# Nanobody mutations against a Dyadobacter RelE family toxin

A helical aspartate, flanked by isoleucines, marked the binding site on the target, a type II toxin-antitoxin system RelE family toxin from Dyadobacter. All structures and binding effects described here were computed predictions, not measurements.

Target: MYKIIIGRSALKELEEVPKVSRLKIISKIDELAIEPRPSGVKKLQSSSNSYRVRVGNYRVIYQIEDLKLIVNIIKVADRKEVYRKR

Starting nanobody: QVQLQESGGGLVQAGGSLRLSCTASGRTLSTYTVGWFRQAPGKEREFVATVFWATGYTDYADSVKGRFTISRDNAKNTVYLQMNSLKPEDTAVYYCAAGRSGDGTRVGDYDYWGQGTQVTVSS

In silico complex, binder last:
């Protein structure tokens, strides 16, 4: 089982997400602790061992540290607000 | 199999406080989201609070936000519901539930249920 670490920026982004969507995103993040590379995940070429999953209209970007069994949640973004880094 | 047992219910005056406990046996709660629900006579079970086990994220029904706090103690395999500023409207049977799917706010998100503990708030 992987340990989940939510970055400070990602946590702030989560708090801006409407409640219903926010809880679905949190549930998906919990699942990453058991299976960090779920079906439908996309590996990102821009960063070492970085991945993206979709939850409704939102995307969760995270990094996997397999040797330490850690999943680092880096970003939570609405598809409509992809140009805003906050 | 996970067996859940609630405790801590009782009769309390409005404005008072009560702490409910939910202890699991059979398996650890380490991979389960745990929720509290309540049911008043003639009503459907309604969501009260949840804690996601892997992230530790918590959420509350609007009617209890600011008054109730959910927490967990991994060493005791126990989840608590601290209920402050109790109102007569909080009178219900309170149920603890554990599950691994969904957003944690619906009855159908939970696989295991306790038998419930009665909370009665007198005015």
């Amino acid at each position: 089982m992987y340990k989940i670490i939510i970055g400070r920026s990602a946590l702030k982004e989560l708090e801006e997400v409407p409640k219903v969507s926010r809880l679905k995103i949190i549930s998906k993040i919990d699942e990453l602790a058991i299976e960090p590379r779920p079906s439908g995940v996309k590996k990102l070429q821009s960063s070492s061992n970085s991945y993206r999953v979709r939850v409704g209209n939102y995307r969760v970007i995270y990094q996997i540290e397999d040797l330490k069994l850690i999943v680092n949640i880096i970003k939570v973004a609405d598809r409509k607000e992809v140009y805003r880094k906050r | 199999q996970v067996q859940l047992q609630e405790s801590g219910g009782g009769l309390v005056q409005a404005g008072g406080s009560l702490r409910l406990s939910c202890t699991a046996s059979g398996r650890t709660l380490s991979t389960y989201t745990v929720g509290w629900f309540r049911q008043a006579p003639g009503k459907e079970r309604e969501f009260v609070a949840t804690v996601f086990w892997a992230t530790g994220y918590t959420d509350y029904a609007d009617s209890v936000k600011g008054r109730f706090t959910i927490s967990r103690d991994n060493a005791k395999n126990t989840v608590y519901l601290q209920m402050n500023s109790l109102k007569p409207e909080d009178t219900a049977v309170y149920y603890c539930a554990a599950g691994r799917s969904g957003d944690g706010t619906r009855v159908g998100d939970y696989d295991y249920w306790g038998q419930g503990t009665q909370v009665t708030v007198s005015s």

Numbering runs sequentially along each chain. The binder's CDR2 loop lay across the target helix running from K19 past that aspartate, D30. Each round mutated the baseline, the best design up to that point.

## A to Y at position 54, Y to Q at position 57

These CDR2 mutations rendered the binder far less potent in predicted binding, and no reliable complex emerged. Binder A54 had rested against target D30, while Y57 had hydrogen-bonded to target E15 and R22 and covered L23 and I26. Crowding at 54 or lost aromatic surface at 57 could have been responsible.

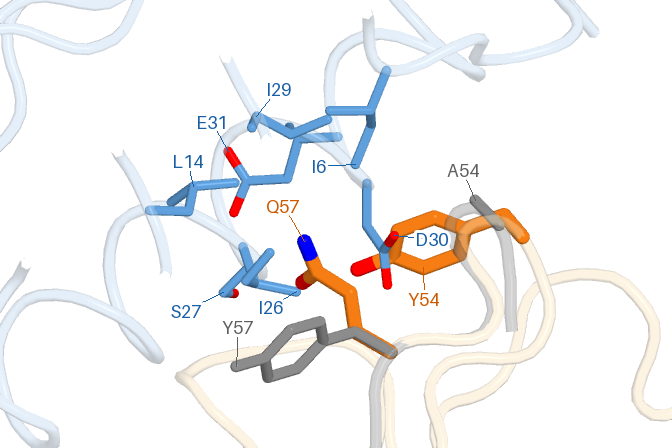
Y54 and Q57 overlaid on the earlier pose near target I26 and D30, with old side chains gray, new ones orange and target residues blue. Each close-up shows one of several predicted models, with close polar atoms joined by dashes; the description keeps to bonds found in a majority of the models.

## F to I at position 52, Y to G at position 57

Due to this pair, the modelled interaction was severely undermined, leaving its geometry uncertain. Binder F52 had spanned target L23, I26, S27 and D30. Removing both rings probably stripped away much of the cover over the hydrophobic L23 and I26.

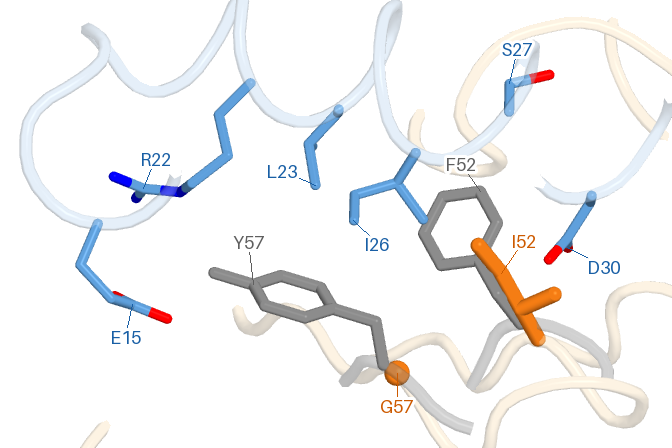
I52 and G57 overlaid on the earlier pose beside target R22, L23 and I26.

## T to D at position 31, G to I at position 102

Following these mutations, the binder was predicted to bind more weakly. In CDR1, the binder's D31 lost the contact threonine had made with target M1, a poor partner for a charged group. In CDR3, I102 formed a backbone hydrogen bond to target S27, which glycine had only grazed, but this evidently did not compensate.

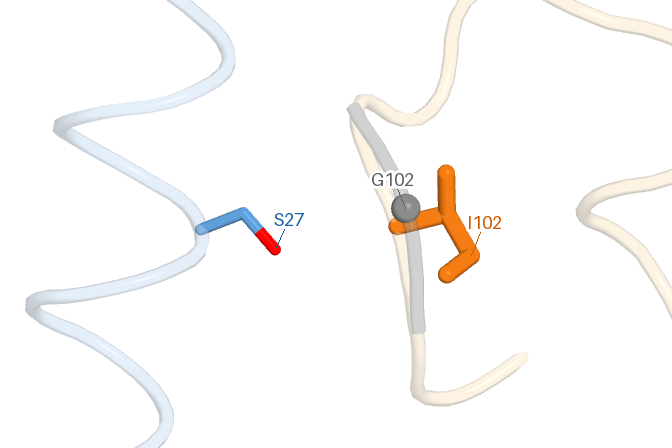
G to I at position 102, beside target S27.

## T to V at position 33, T to R at position 105

With this pair in place, computed binding was weaker than for the baseline. Binder V33 lost a marginal contact with target D30, although binder T31 gained one with I34. In CDR3, R105 packed against target L23 but brought positive charge near K19, a plausible source of repulsion.

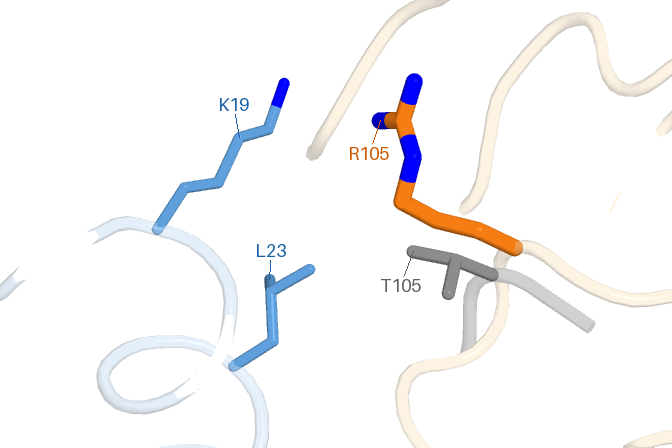
T to R at position 105, beside target K19 and L23.

## G to F at position 102, D to A at position 103

Together, these CDR3 mutations were a large predicted setback, yielding no dependable binding geometry. Binder G102 had skimmed target S27, and D103 had touched L23. A bulky ring may have fitted poorly so near the helix, though alanine's contribution was not separable.

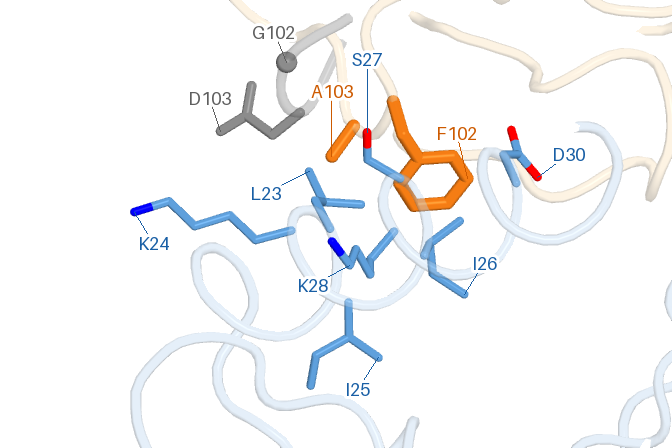
F102 and A103 overlaid on the earlier pose near target L23, K24 and S27.

## T to I at position 55, G to F at position 102

Relative to the baseline, this pair made the predicted interaction much weaker, and the binder could not be placed with confidence. Binder T55 had nestled against target I4, I6 and I29 while hydrogen-bonding to D30 through both backbone and side chain. Isoleucine lacked that hydroxyl, and F102 again added bulk near target S27.

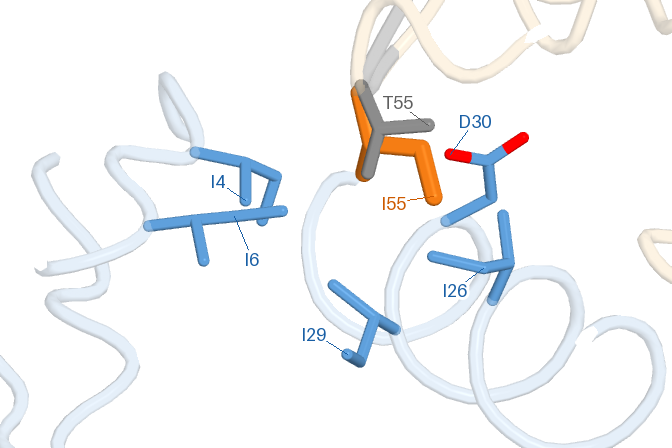
I55 overlaid on the earlier pose among target I4, I6, I29 and D30.

## G to M at position 56, V to P at position 107

These mutations rendered the binder more potent in the prediction, and both entered the baseline. Neither position touched the target consistently before or after, so contacts did not explain the gain. An effect on the shape of CDR2 or CDR3 was possible.

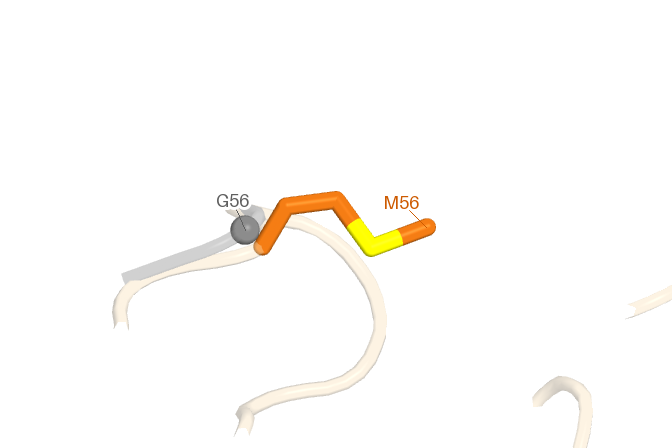
G to M at position 56, with no target residue near enough to show.

## W to Q at position 53, A to R at position 54

Due to these substitutions, the computed interaction was badly undermined, with no credible pose. In the baseline, binder W53 covered target M1, D30, A33 and I34, and the backbones of W53 and A54 both hydrogen-bonded to D30. Glutamine offered little for that largely nonpolar patch, and arginine may have disturbed the loop around the aspartate.

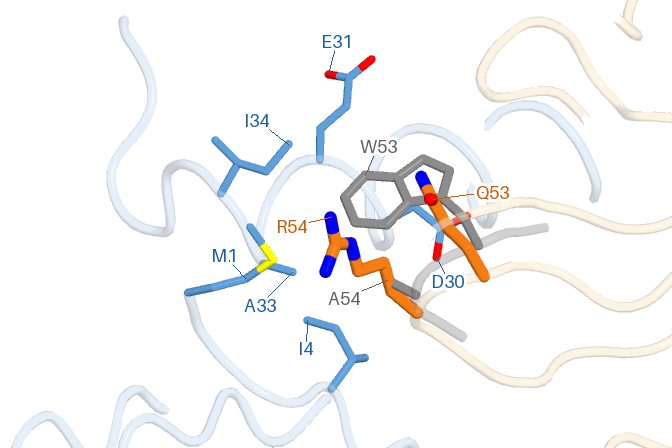
W to Q at position 53 and A to R at position 54, near target M1, D30, A33 and I34.

## T to S at position 55, R to P at position 100

Following this pair, the binder was expected to bind about as strongly as before, and the baseline stayed. Binder S55 kept the hydrogen bonds to target D30 and the I4 contact but, lacking a methyl group, lost I6 and I29. P100 gave up a faint contact with target E31. Possibly offsetting this, binder Y57 shifted from target L23 to L11 and R22, and D59 formed a salt bridge with R22.

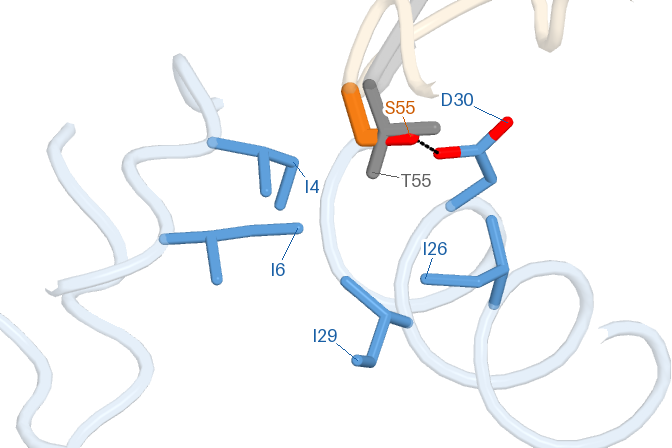
T to S at position 55, among target I4, I6, I29 and D30.

## F to Y at position 52, Y to W at position 57

With both mutations in place, predicted binding was weaker than for the baseline. Binder Y52 kept phenylalanine's contacts. W57 lay against target L11, L14, R22 and I26 but lost L23 and the hydrogen bond to R22, suggesting that a larger ring did not replace tyrosine's fit.

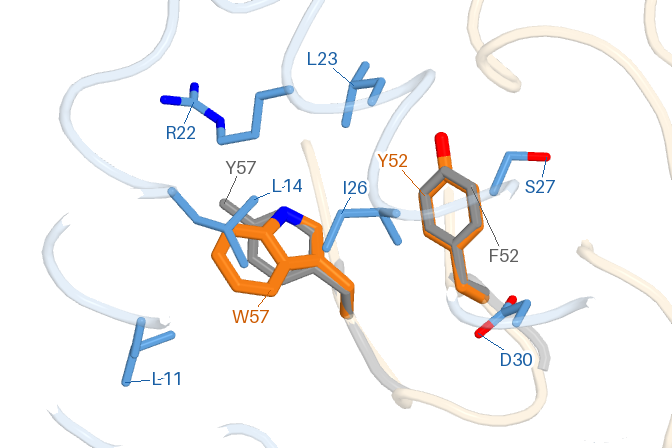
F to Y at position 52 and Y to W at position 57, near target L14, R22, L23 and I26.

## W to Y at position 53, T to I at position 55

This combination was a predicted setback. The binder's smaller Y53 kept target D30 and I34 but no longer reached M1 or A33. I55 added packing on target I26 while forfeiting the side-chain hydrogen bond to D30. Either loss could have outweighed the extra hydrophobic contact.

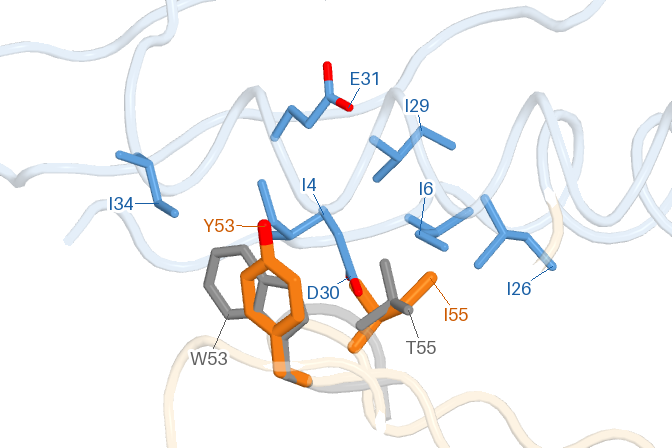
W to Y at position 53 and T to I at position 55, around target I26, D30 and I34.

## G to R at position 99, Y to F at position 110

Relative to the baseline, these CDR3 mutations made the modelled interaction stronger, and both were carried forward. Neither position had a persistent target contact before or after. However, binder D103 gained a salt bridge with target K24 and Y57 gained packing on R22, suggesting an indirect adjustment of the loops.

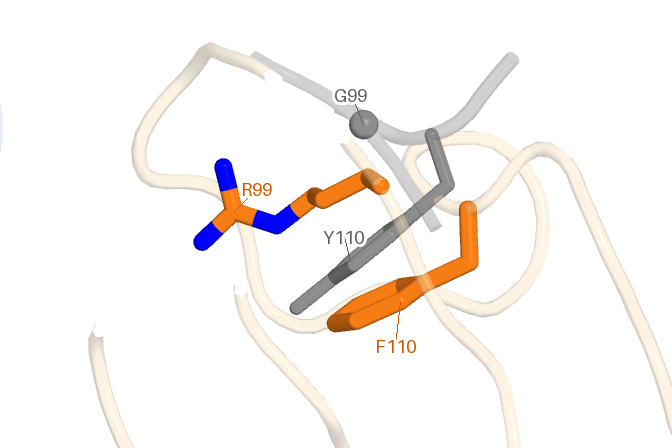
G to R at position 99 and Y to F at position 110, with no target residue within drawing range.

## Y to F at position 57, G to F at position 102

This pair rendered the binder far less potent in computed binding. Without its hydroxyl, binder F57 lost the hydrogen bonds to target E15 and R22 and touched only I26. F102 traded glycine's backbone hydrogen bond to target S27 for contact with E31, and neighboring D103 lost its packing on L23 and K24. Both mutations plausibly contributed.

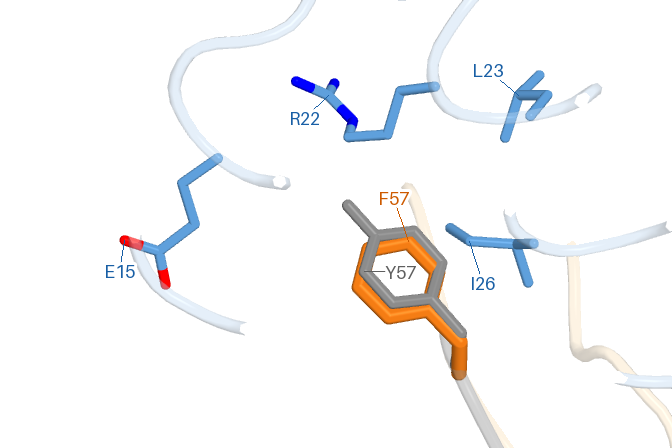
Y to F at position 57, beside target E15, R22, L23 and I26.

## Y to D at position 57, D to E at position 103

Due to these mutations, the predicted interaction was greatly undermined, and no trustworthy complex was obtained. Aspartate at binder position 57 could not supply tyrosine's cover of target L23 and I26, and risked repulsion from E15. E103 kept the charge that had paired with target K24, making it the less likely cause.

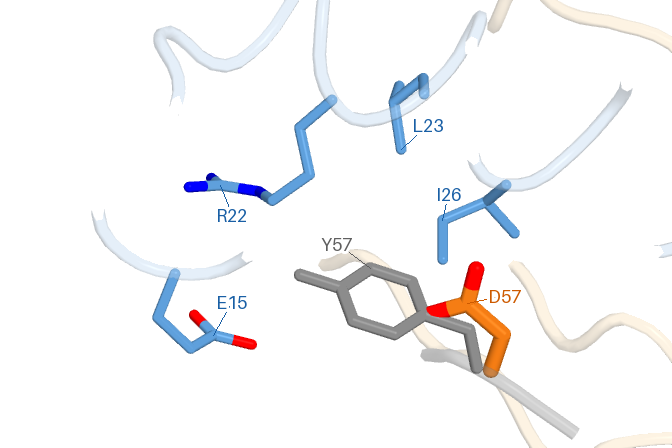
D57 overlaid on the earlier pose near target E15, R22, L23 and I26.

## F to Y at position 52, D to I at position 103

Following these changes, the binder was predicted to bind about as strongly as before, and neither was kept. Binder Y52 held target L23 and I26 but lost S27 and D30, and T55 lost I4. I103 still touched target L23 and K24 without the salt bridge, suggesting that the charge was dispensable.

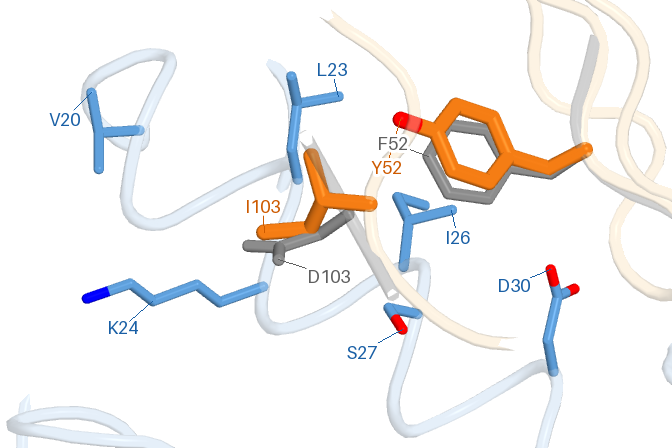
F to Y at position 52 and D to I at position 103, near target L23, K24 and I26.

## D to Y at position 59, D to S at position 103

With this pair in place, computed binding was stronger, and both mutations joined the baseline. Binder Y59 still packed on target K19 and L23, and S103 on L23 and K24. Both salt bridges to these lysines disappeared, as did a backbone hydrogen bond from binder Y60 to K19. Neutral side chains may have been less costly to bury beside the leucine, but neither mutation could be credited alone.

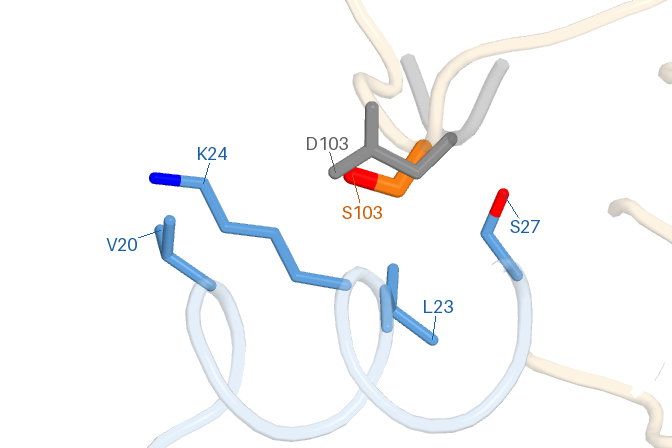
D to S at position 103, beside target L23 and K24.

## A to D at position 54, Y to L at position 59

These mutations were a major predicted setback, leaving the binder's placement unresolved. Binder D54 would have set a negative charge against target D30, and L59 removed the ring lying on target K19 and L23. Repulsion was a likely but unproven cause.

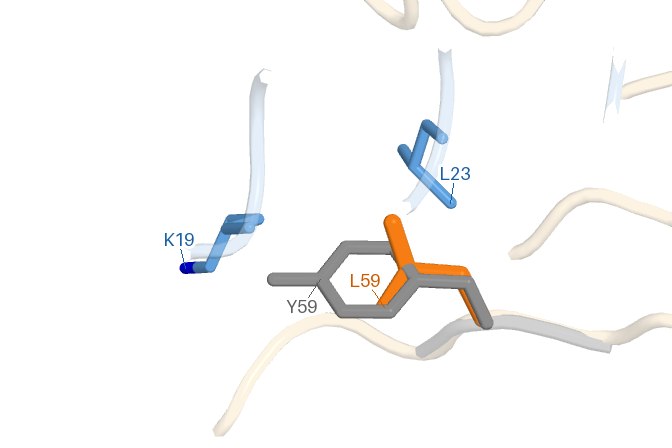
L59 overlaid on the earlier pose beside target K19 and L23.

## A to R at position 54, Y to H at position 57

Relative to the baseline, this pair made the expected interaction much weaker. Binder R54 kept its backbone hydrogen bond to target D30, reached M1 and A33, and hydrogen-bonded to the Y2 backbone. However, binder W53 lost target A33 and T55 lost I6, while H57 touched only I26, losing L23 and the R22 hydrogen bond. The new arginine contacts apparently came at the expense of the loop's fit.

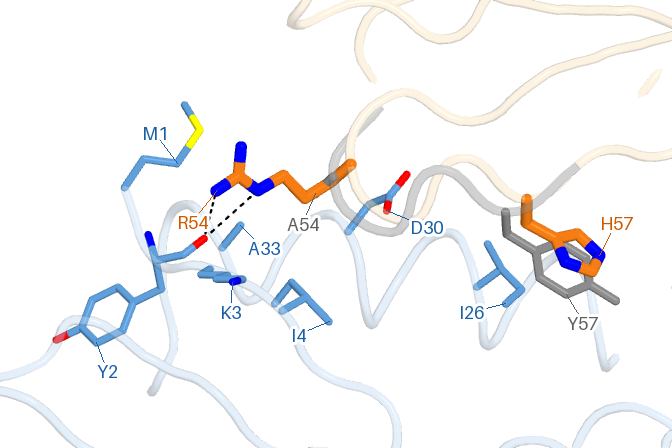
A to R at position 54 and Y to H at position 57, near target M1, Y2, I26 and D30.

## Final design and site preferences

The best design carried M56, Y59, R99, S103, P107 and F110. Its interface was modelled with confidence, and its predicted binding was far better than at the start.

Final nanobody: QVQLQESGGGLVQAGGSLRLSCTASGRTLSTYTVGWFRQAPGKEREFVATVFWATMYTYYADSVKGRFTISRDNAKNTVYLQMNSLKPEDTAVYYCAARRSGSGTRPGDFDYWGQGTQVTVSS

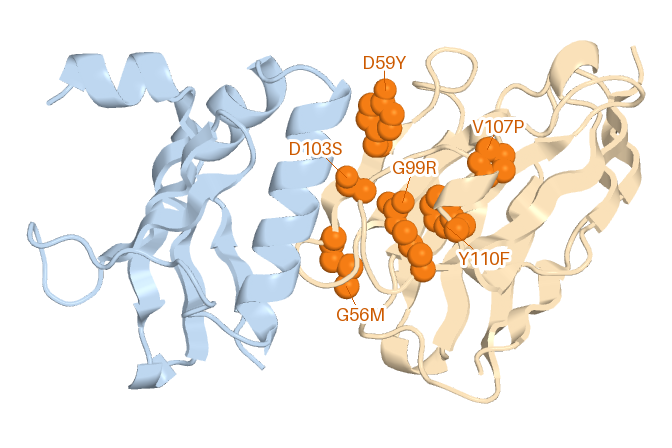
The final complex, with the target pale blue, the binder pale orange and side chains differing from the start as orange spheres.

The predictions favored a CDR2 loop that hydrogen-bonded to target D30 through the backbone of positions 53 to 55 while covering the surrounding hydrophobic surface. They favored an aromatic ring at 52 over target L23 and I26, tryptophan at 53 over M1, A33 and I34, a small residue at 54, and threonine or serine at 55. Tyrosine at 57 combined packing with a hydrogen bond to target R22, and every pair that replaced it fared worse.

Neutral Y59 and S103 were jointly preferred to aspartates near target K19, L23 and K24, and glycine suited binder position 102 beside target S27. Positions outside the interface also offered predicted gains. The predictions argued against bulk at 54 or 102, negative charge against target D30 and positive charge near target K19, although mutations were always paired, so each single-position preference remained an inference.